# Side-chain replacements in a nanobody against an allene oxide cyclase barrel-like protein

The target was an allene oxide cyclase barrel-like domain-containing protein from Actinomycetes.

Target sequence: MNTATAITLEDIKEICHTTIVFGGKPESGEGAQFGVNLGSSVEFEDELYDADGTQIGTATGTSVIFARPDGTIMQIVSARDDYADGSVTWSGTYTMFPVTEPKSVPAHGISGRYHGLAGTRTFQLLDRPDPETSLIKSSLVLNG

Starting nanobody, numbered sequentially along the chain: EVQLVESGGGLVQAGGSLRLSCVASGIINSNDALAWYRQPPGNERDWVATIFGDNTTYADSVKGRFTVSRDNAKNTLYLQMNSLEPEDTATYYCWDEWRFIWGQGTLVTVSS

Predicted structure:
């Protein structure tokens, strides 16, 4: 079970659904606004699909947008993937812009076949068809 | 639907300055994230700068020379380019980070 184990999930199609939890409404007060305010807290519930379009799991988590003293906009994320055969947490901080740049954060397996493994969760925003929905290409690489 | 139209490109001597404009046809507001990209001849598009609210970020290659700004009353994004170098030659594109919308581009040529 623990000899040189590695798990790679590539080309995950991730459909991200977001809800703003804190940070209030956009300044304009208009409904269905794109964008979020600095300091906003966002929850997400994502469907994870393989390349064939079969759902393989879900991801749930939160993120916050903040600024460094030099004005660089950052995002911090804390999340969990739930698959039929176990779960993985991932969390970290990365530069938010450009949003289309691939992002990576540490990941840790917490149950099932992932238990005790560590590695990287990578995600790349491909499209935003509406204010609450993002289409993401992602991957998970874990090693023993 | 928002459309983005760039203008202000042209031929400029090395060391010179140029200001690009990008006019949005729809409503933009303070929480929109808008950016400039550039595509040098024969190369892929490279990120240049992003403005989000009052915050700006820049690619290392343009820091200290380029300034991004916007005028929300005019729905316009600007890129002030100073100390231009021949490697800044590119088609410059306006980009909406949230809506995933490109402008048509404006050509900047920097001669030595």

All structures and effects on binding described here were computed, not measured.

## F100Y

The first candidate added a hydroxyl to the binder's Phe100, a CDR3 residue lying against target Val99, Thr100 and the stretch from Leu125 to Asp127. For the F100Y variant, binding to the target probably deteriorated. Tyrosine formed a hydrogen bond to the target's Leu126 backbone, and binder Tyr37 gained one to target Thr100. However, the ring left Val99, and binder Thr57 left target Thr72. The new bonds may not have repaid the lost packing, and the starting design remained the parent sequence.

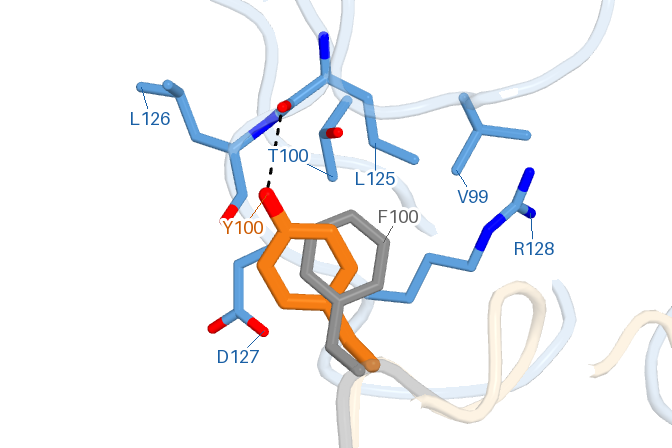
F100Y near target Val99, Thr100 and Leu125 to Arg128, with the old side chain gray, the new one orange and target residues blue. Only one of the repeated predictions is pictured each time, with dashes for its possible hydrogen bonds; the text goes by what most predictions agree on, which may be fewer bonds.

## F52L

In CDR2, the binder's Phe52 rested on a hydrophobic patch formed by target Val36, Leu38, Ile73 and Phe97. For binding, F52L was predicted to be harmful. Leucine reached only Phe97, and binder Thr57 again lost target Thr72. Hydrophobicity alone was apparently insufficient without the ring's breadth, so phenylalanine stayed.

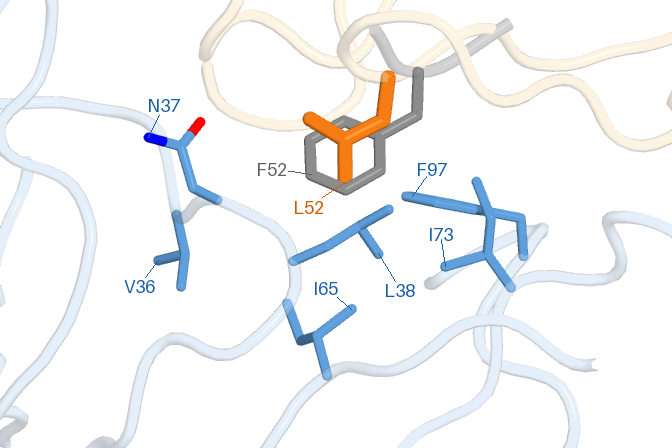
F52L beside target Val36, Leu38, Ile73 and Phe97.

## N55Y

The binder's Asn55, also in CDR2, touched only target Ile73. The computed call for N55Y was that binding went up. Tyrosine kept Ile73 and extended to target Leu38, Ala67 and Gly71, while binder Phe100 gained target Arg128 and binder Thr57 lost Thr72. A broad ring probably covered this largely nonpolar surface better than a small amide. This candidate became the parent sequence.

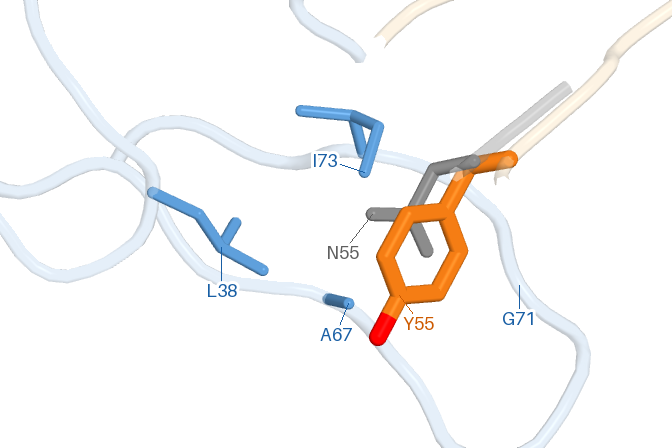
N55Y with target Leu38, Ala67, Gly71 and Ile73.

## E97V

Glu97 in the binder's CDR3 lay against target Phe97, Pro98 and Val99 and hydrogen-bonded to the Val99 backbone. For E97V, predicted binding was far lower, and the replacement was dropped. The nanobody could not be placed reliably on the target, leaving no new contacts to interpret. Valine cannot form a side-chain hydrogen bond, which may have mattered in this parent sequence.

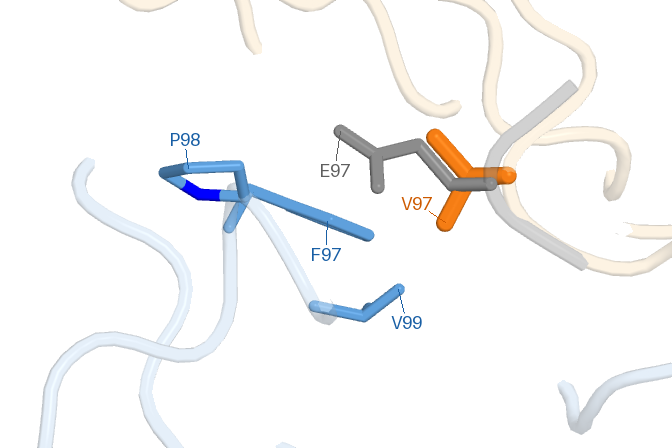
E97V laid onto the parent's pose, beside target Phe97, Pro98 and Val99.

## E97M

The next candidate put methionine in place of the same glutamate, the binder's link to the target's Val99 backbone. The prediction for E97M against the target was strongly unfavorable. Again, no dependable binding arrangement emerged. Methionine has roughly glutamate's reach, suggesting that length could not substitute for the polar group here. Glu97 was retained.

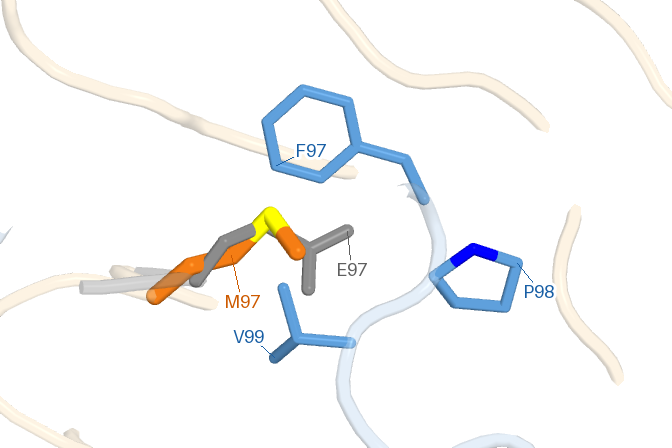
E97M overlaid on the parent's pose, near target Phe97, Pro98 and Val99.

## T57Q

The binder's Thr57, in CDR2, had made no consistent target contact since Tyr55 was adopted. With T57Q introduced, the predicted affinity rose. Glutamine lay against target Thr72 and Ile73, its extra length probably bridging the gap to that strand. The parent sequence now carried N55Y/T57Q.

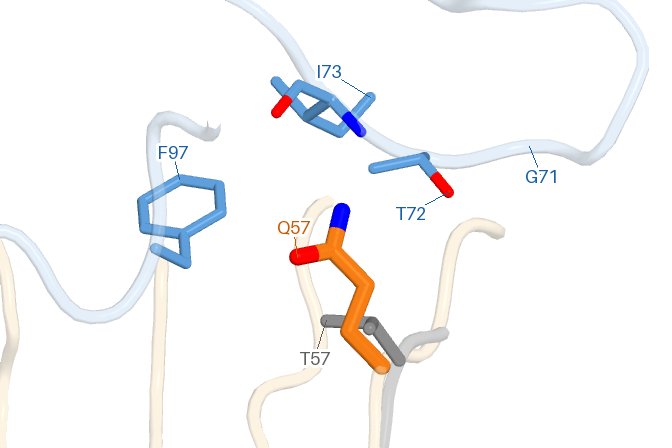
T57Q next to target Gly71, Thr72, Ile73 and Phe97.

## W98S

Trp98 in the binder's CDR3 covered target Phe34, Gly35, Met96, Phe97 and Val99, and its backbone hydrogen-bonded to target Arg128. For the W98S variant, binding probably weakened. The backbone bond survived, but the side-chain packing disappeared. Elsewhere, binder Gln57 gained target Phe97 and binder Glu97 lost target Pro98. Serine was presumably too small to cover this nonpolar surface, and tryptophan was kept.

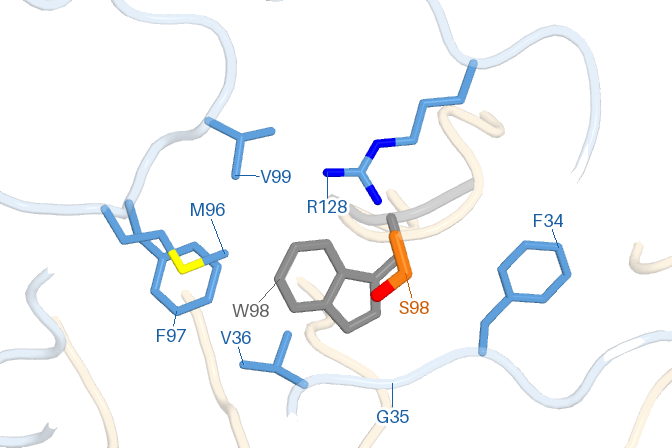
W98S among target Phe34, Gly35, Met96, Phe97, Val99 and Arg128.

## I27L/Y55R/E97R

This candidate changed the binder's Ile27, a CDR1 residue with no regular target contact, along with Tyr55 and Glu97. Tyr55 covered target Leu38, Ala67, Gly71 and Ile73, while Glu97 lay along target Phe97 to Val99, with hydrogen bonds to Val99 and Arg128. For binding, I27L/Y55R/E97R was predicted to be very harmful, and the parent sequence stood. No trustworthy complex was obtained. Positive charge on a nonpolar patch and charge reversal near target Arg128 were both plausible causes, but the replacements could not be judged separately.

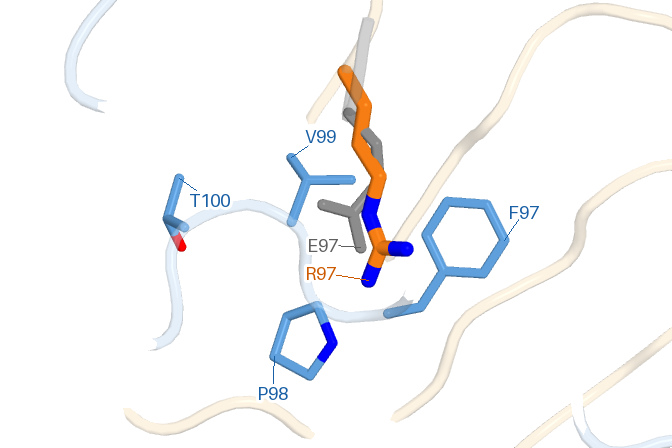
E97R laid onto the parent's pose, near target Phe97, Pro98, Val99 and Thr100.

## I27T/N31Y/Y55M

In the binder's CDR1, Ile27 was off the interface and Asn31 hydrogen-bonded to target Asn37, while Tyr55 occupied its patch around target Leu38 and Ile73. The computed call for I27T/N31Y/Y55M was that binding went down. Thr27 remained uninvolved, Tyr31 touched target Pro26 in place of the hydrogen bond, and Met55 held only Ala67 and Ile73. Binder Glu97 also lost target Pro98. Either the missing bond or the reduced coverage could have contributed, and none of these replacements was kept.

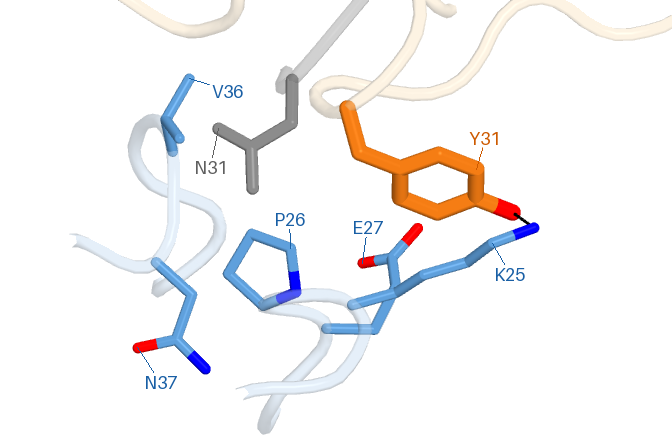
N31Y near target Pro26, Glu27, Val36 and Asn37.

## N31F/W95F/F100W

Here the binder's Asn31, bonded to target Asn37, was replaced together with Trp95 and Phe100 in CDR3. Trp95 only grazed target Thr100, whereas Phe100 contacted Val99, Thr100 and Leu125 to Arg128. For N31F/W95F/F100W, predicted binding was higher, making it the new parent sequence.

Phe31 rested on Asn37 and Phe95 settled against Thr100, although binder Glu97 lost target Pro98. Trp100 preserved the old ring's contacts and added a hydrogen bond to the Leu126 backbone. Unlike tyrosine earlier, it made that bond while keeping Val99. This may have helped, but the gain belonged to the combination.

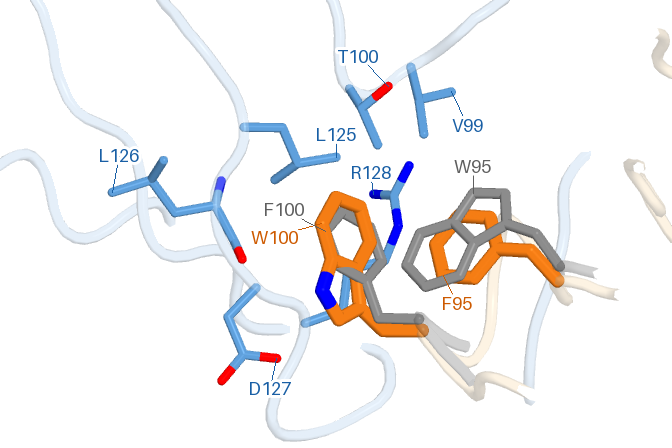
F100W and W95F with target Val99, Thr100 and Leu125 to Arg128.

## E97V in the N31F/W95F/F100W parent

The binder's Glu97 now touched target Phe97 and Val99 and retained its hydrogen bonds to Val99 and Arg128. The prediction for E97V against the target was strongly unfavorable. Once more the binding arrangement was unresolved. This parent sequence apparently still depended on glutamate, which stayed.

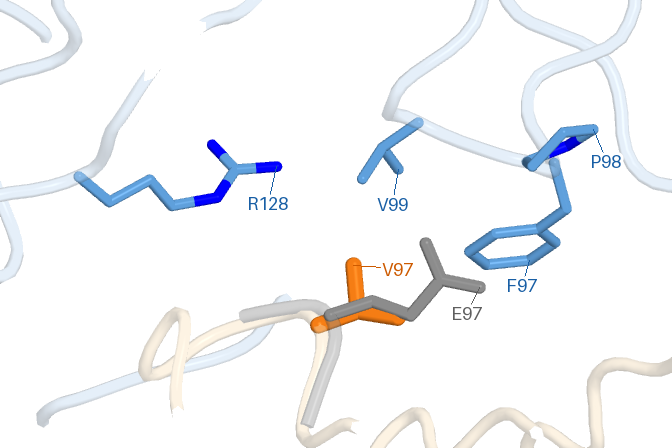
E97V superimposed on the parent's pose, by target Phe97, Pro98, Val99 and Arg128.

## D32N

Asp32 in the binder's CDR1 had no persistent contact with the target. With D32N introduced, the predicted affinity held about steady. Asparagine brushed target Phe34, while binder Glu97 lost its hydrogen bond to the target's Val99 backbone. That bond alone therefore seemed insufficient to explain glutamate's importance. The parent sequence was unchanged.

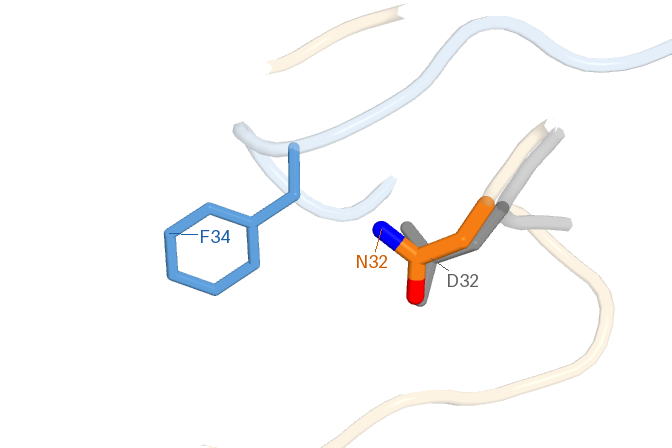
D32N beside target Phe34.

## L34I

The binder's Leu34, another CDR1 residue, also lay outside the interface. For the L34I variant, binding probably remained about the same. Isoleucine likewise found no target partner, as might be expected for a conservative exchange away from the contact surface. Leucine was retained.

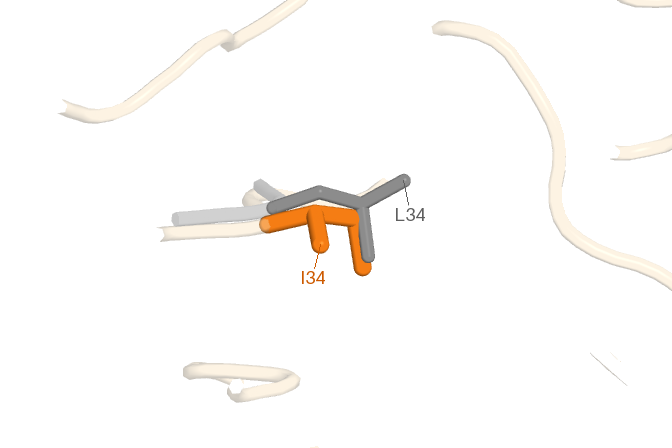
L34I, with no target residue close enough to be drawn.

## F52N

In this parent sequence, the binder's Phe52 contacted target Ile73 and Phe97. For binding, F52N was predicted to be harmful, and it was discarded. Asparagine kept only Phe97, just as leucine had. The shared result for polar and nonpolar replacements suggested that the ring's size and shape mattered.

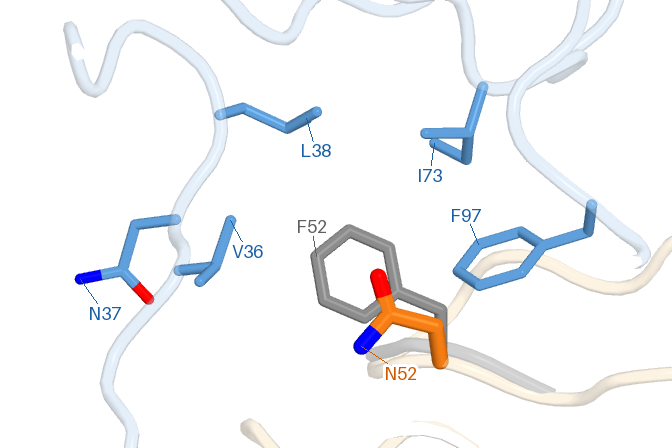
F52N near target Val36, Leu38, Ile73 and Phe97.

## D32N/G53N/E97V

Neither Asp32 nor Gly53, in the binder's CDR1 and CDR2 respectively, engaged the target consistently. Binder Glu97 still touched target Phe97 and Val99, with hydrogen bonds to Val99 and Arg128. The computed call for D32N/G53N/E97V was that binding went up, and this candidate became the parent sequence.

Asn32 now hydrogen-bonded to target Asn37 and the Val36 backbone, and Asn53 lightly touched target Glu27, Asn37 and Leu38. Val97 contacted only Val99, and binder Phe95 lost target Thr100. Alone, D32N had been neutral and E97V strongly unfavorable in the predictions, so their effects were not additive or depended on G53N. New anchoring on the loop around target Asn37 may have made glutamate dispensable, but G53N was never tested alone.

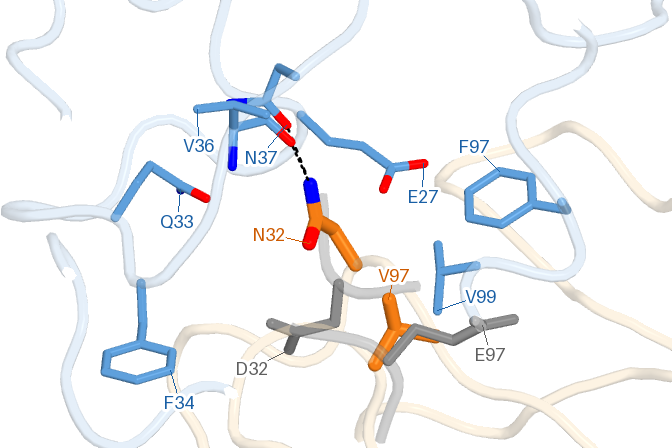
E97V and D32N with target Phe34, Val36, Asn37, Phe97 and Val99.

## R99D

Arg99 in the binder's CDR3 lay against target Phe34. For R99D, predicted binding was far lower, so arginine stayed. The variant yielded no credible placement on the target. Arginine's long, positively charged side chain can lie favorably across an aromatic ring, an interaction that short, negative aspartate probably could not reproduce.

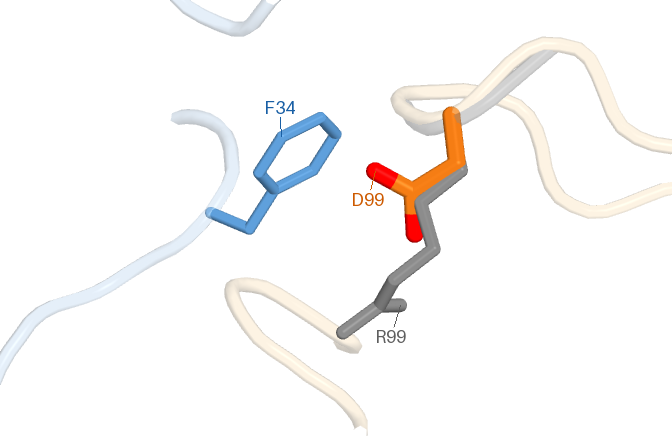
R99D laid onto the parent's pose, next to target Phe34.

## N32D/D54E/W100F

The binder's Asn32 bonded to target Val36 and Asn37, and its CDR2 residue Asp54 sat near the similarly charged target Glu27. Binder Trp100 spanned target Val99, Thr100 and Leu125 to Arg128, bonding to the Leu126 backbone. The prediction for N32D/D54E/W100F against the target was unfavorable, leaving the parent sequence in place.

Asp32 and Glu54 made no lasting contacts, Phe100 kept only Leu125 to Asp127, and binder Phe52 lost target Asn37. The missing hydrogen bonds and packing probably outweighed any relief from charge repulsion, though no single replacement could be blamed.

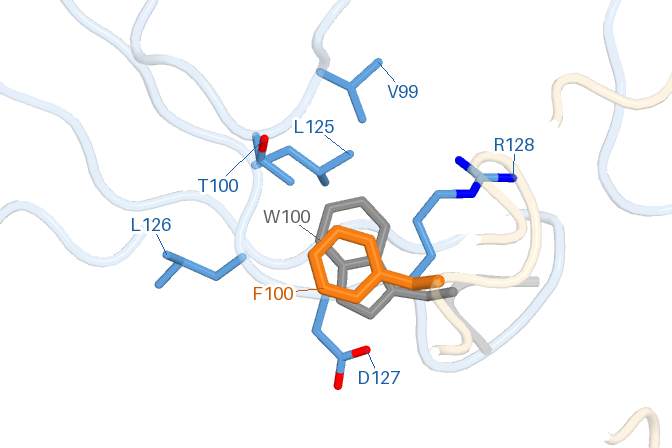
W100F alongside target Val99, Thr100 and Leu125 to Arg128.

## F52V/D54K/W100F

The binder's Phe52 by now contacted target Asn37, Leu38, Ile65, Ile73 and Phe97. It was replaced along with Asp54, near target Glu27, and Trp100, which bridged target Val99 and the Leu126 strand. With F52V/D54K/W100F introduced, the predicted affinity fell, and the candidate was set aside.

Val52 touched only target Val36 and Phe97, and Lys54 formed no salt bridge to Glu27. Phe100 lost Val99, Thr100 and the backbone bond. Shrinking both aromatic residues was a likely cause, although the charge reversal's own effect remained unknown.

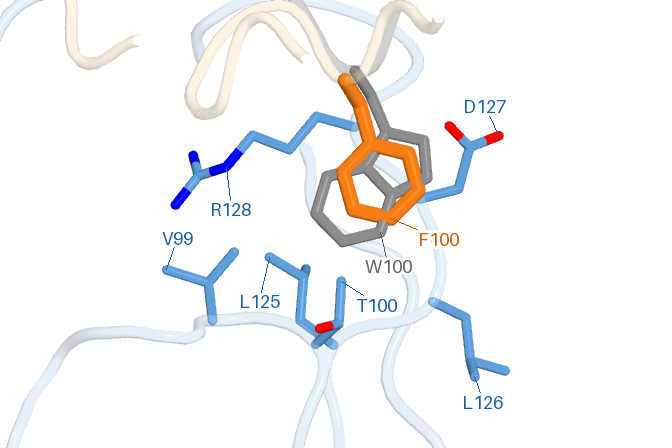
W100F with target Val99, Thr100, Leu125, Leu126, Asp127 and Arg128.

## What the predictions favored for this target

The best design carried N31F/D32N/G53N/N55Y/T57Q/W95F/E97V/F100W. It had a confidently modelled interface and far better predicted binding than the starting nanobody.

Final sequence: EVQLVESGGGLVQAGGSLRLSCVASGIINSFNALAWYRQPPGNERDWVATIFNDYTQYADSVKGRFTVSRDNAKNTLYLQMNSLEPEDTATYYCFDVWRWIWGQGTLVTVSS

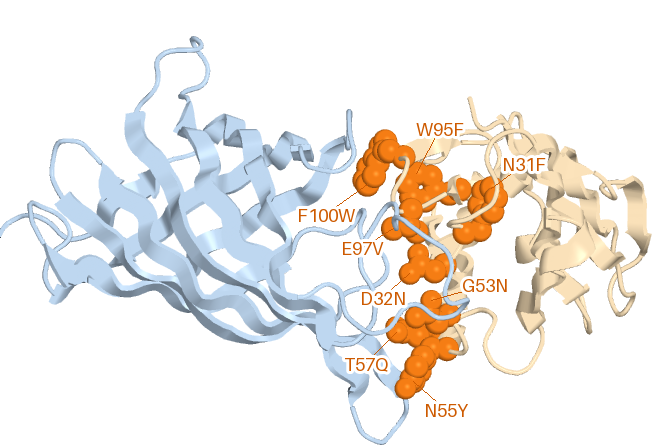
The final complex, with the target pale blue, the binder pale orange and side chains that differ from the start shown as orange spheres.

The predictions favored broad aromatic side chains over the target's nonpolar surfaces. In the binder's CDR2, Phe52 and Tyr55 covered the region around target Leu38 and Ile73, while Gln57 supplied the length to reach Thr72 and bond to the Ile73 backbone. In CDR3, Trp98 covered target Phe34 to Val36 and Met96, and Arg99 lay against Phe34. Trp100, adopted as part of a combination, joined packing with a hydrogen bond to the target's Leu126 backbone. The binder's framework residues Tyr37 and Trp47 added support at target Thr100 and Pro98, as did CDR2 residue Thr50 at target Phe97.

Other preferences depended on context. Binder position 97 favored glutamate except when valine arrived with Asn32 and Asn53, a combination in which Asn32 bonded to target Val36 and Asn37. The predictions argued against smaller side chains at binder positions 52 and 98, tyrosine at 100, aspartate at 99, and nonpolar replacement of Glu97 on its own.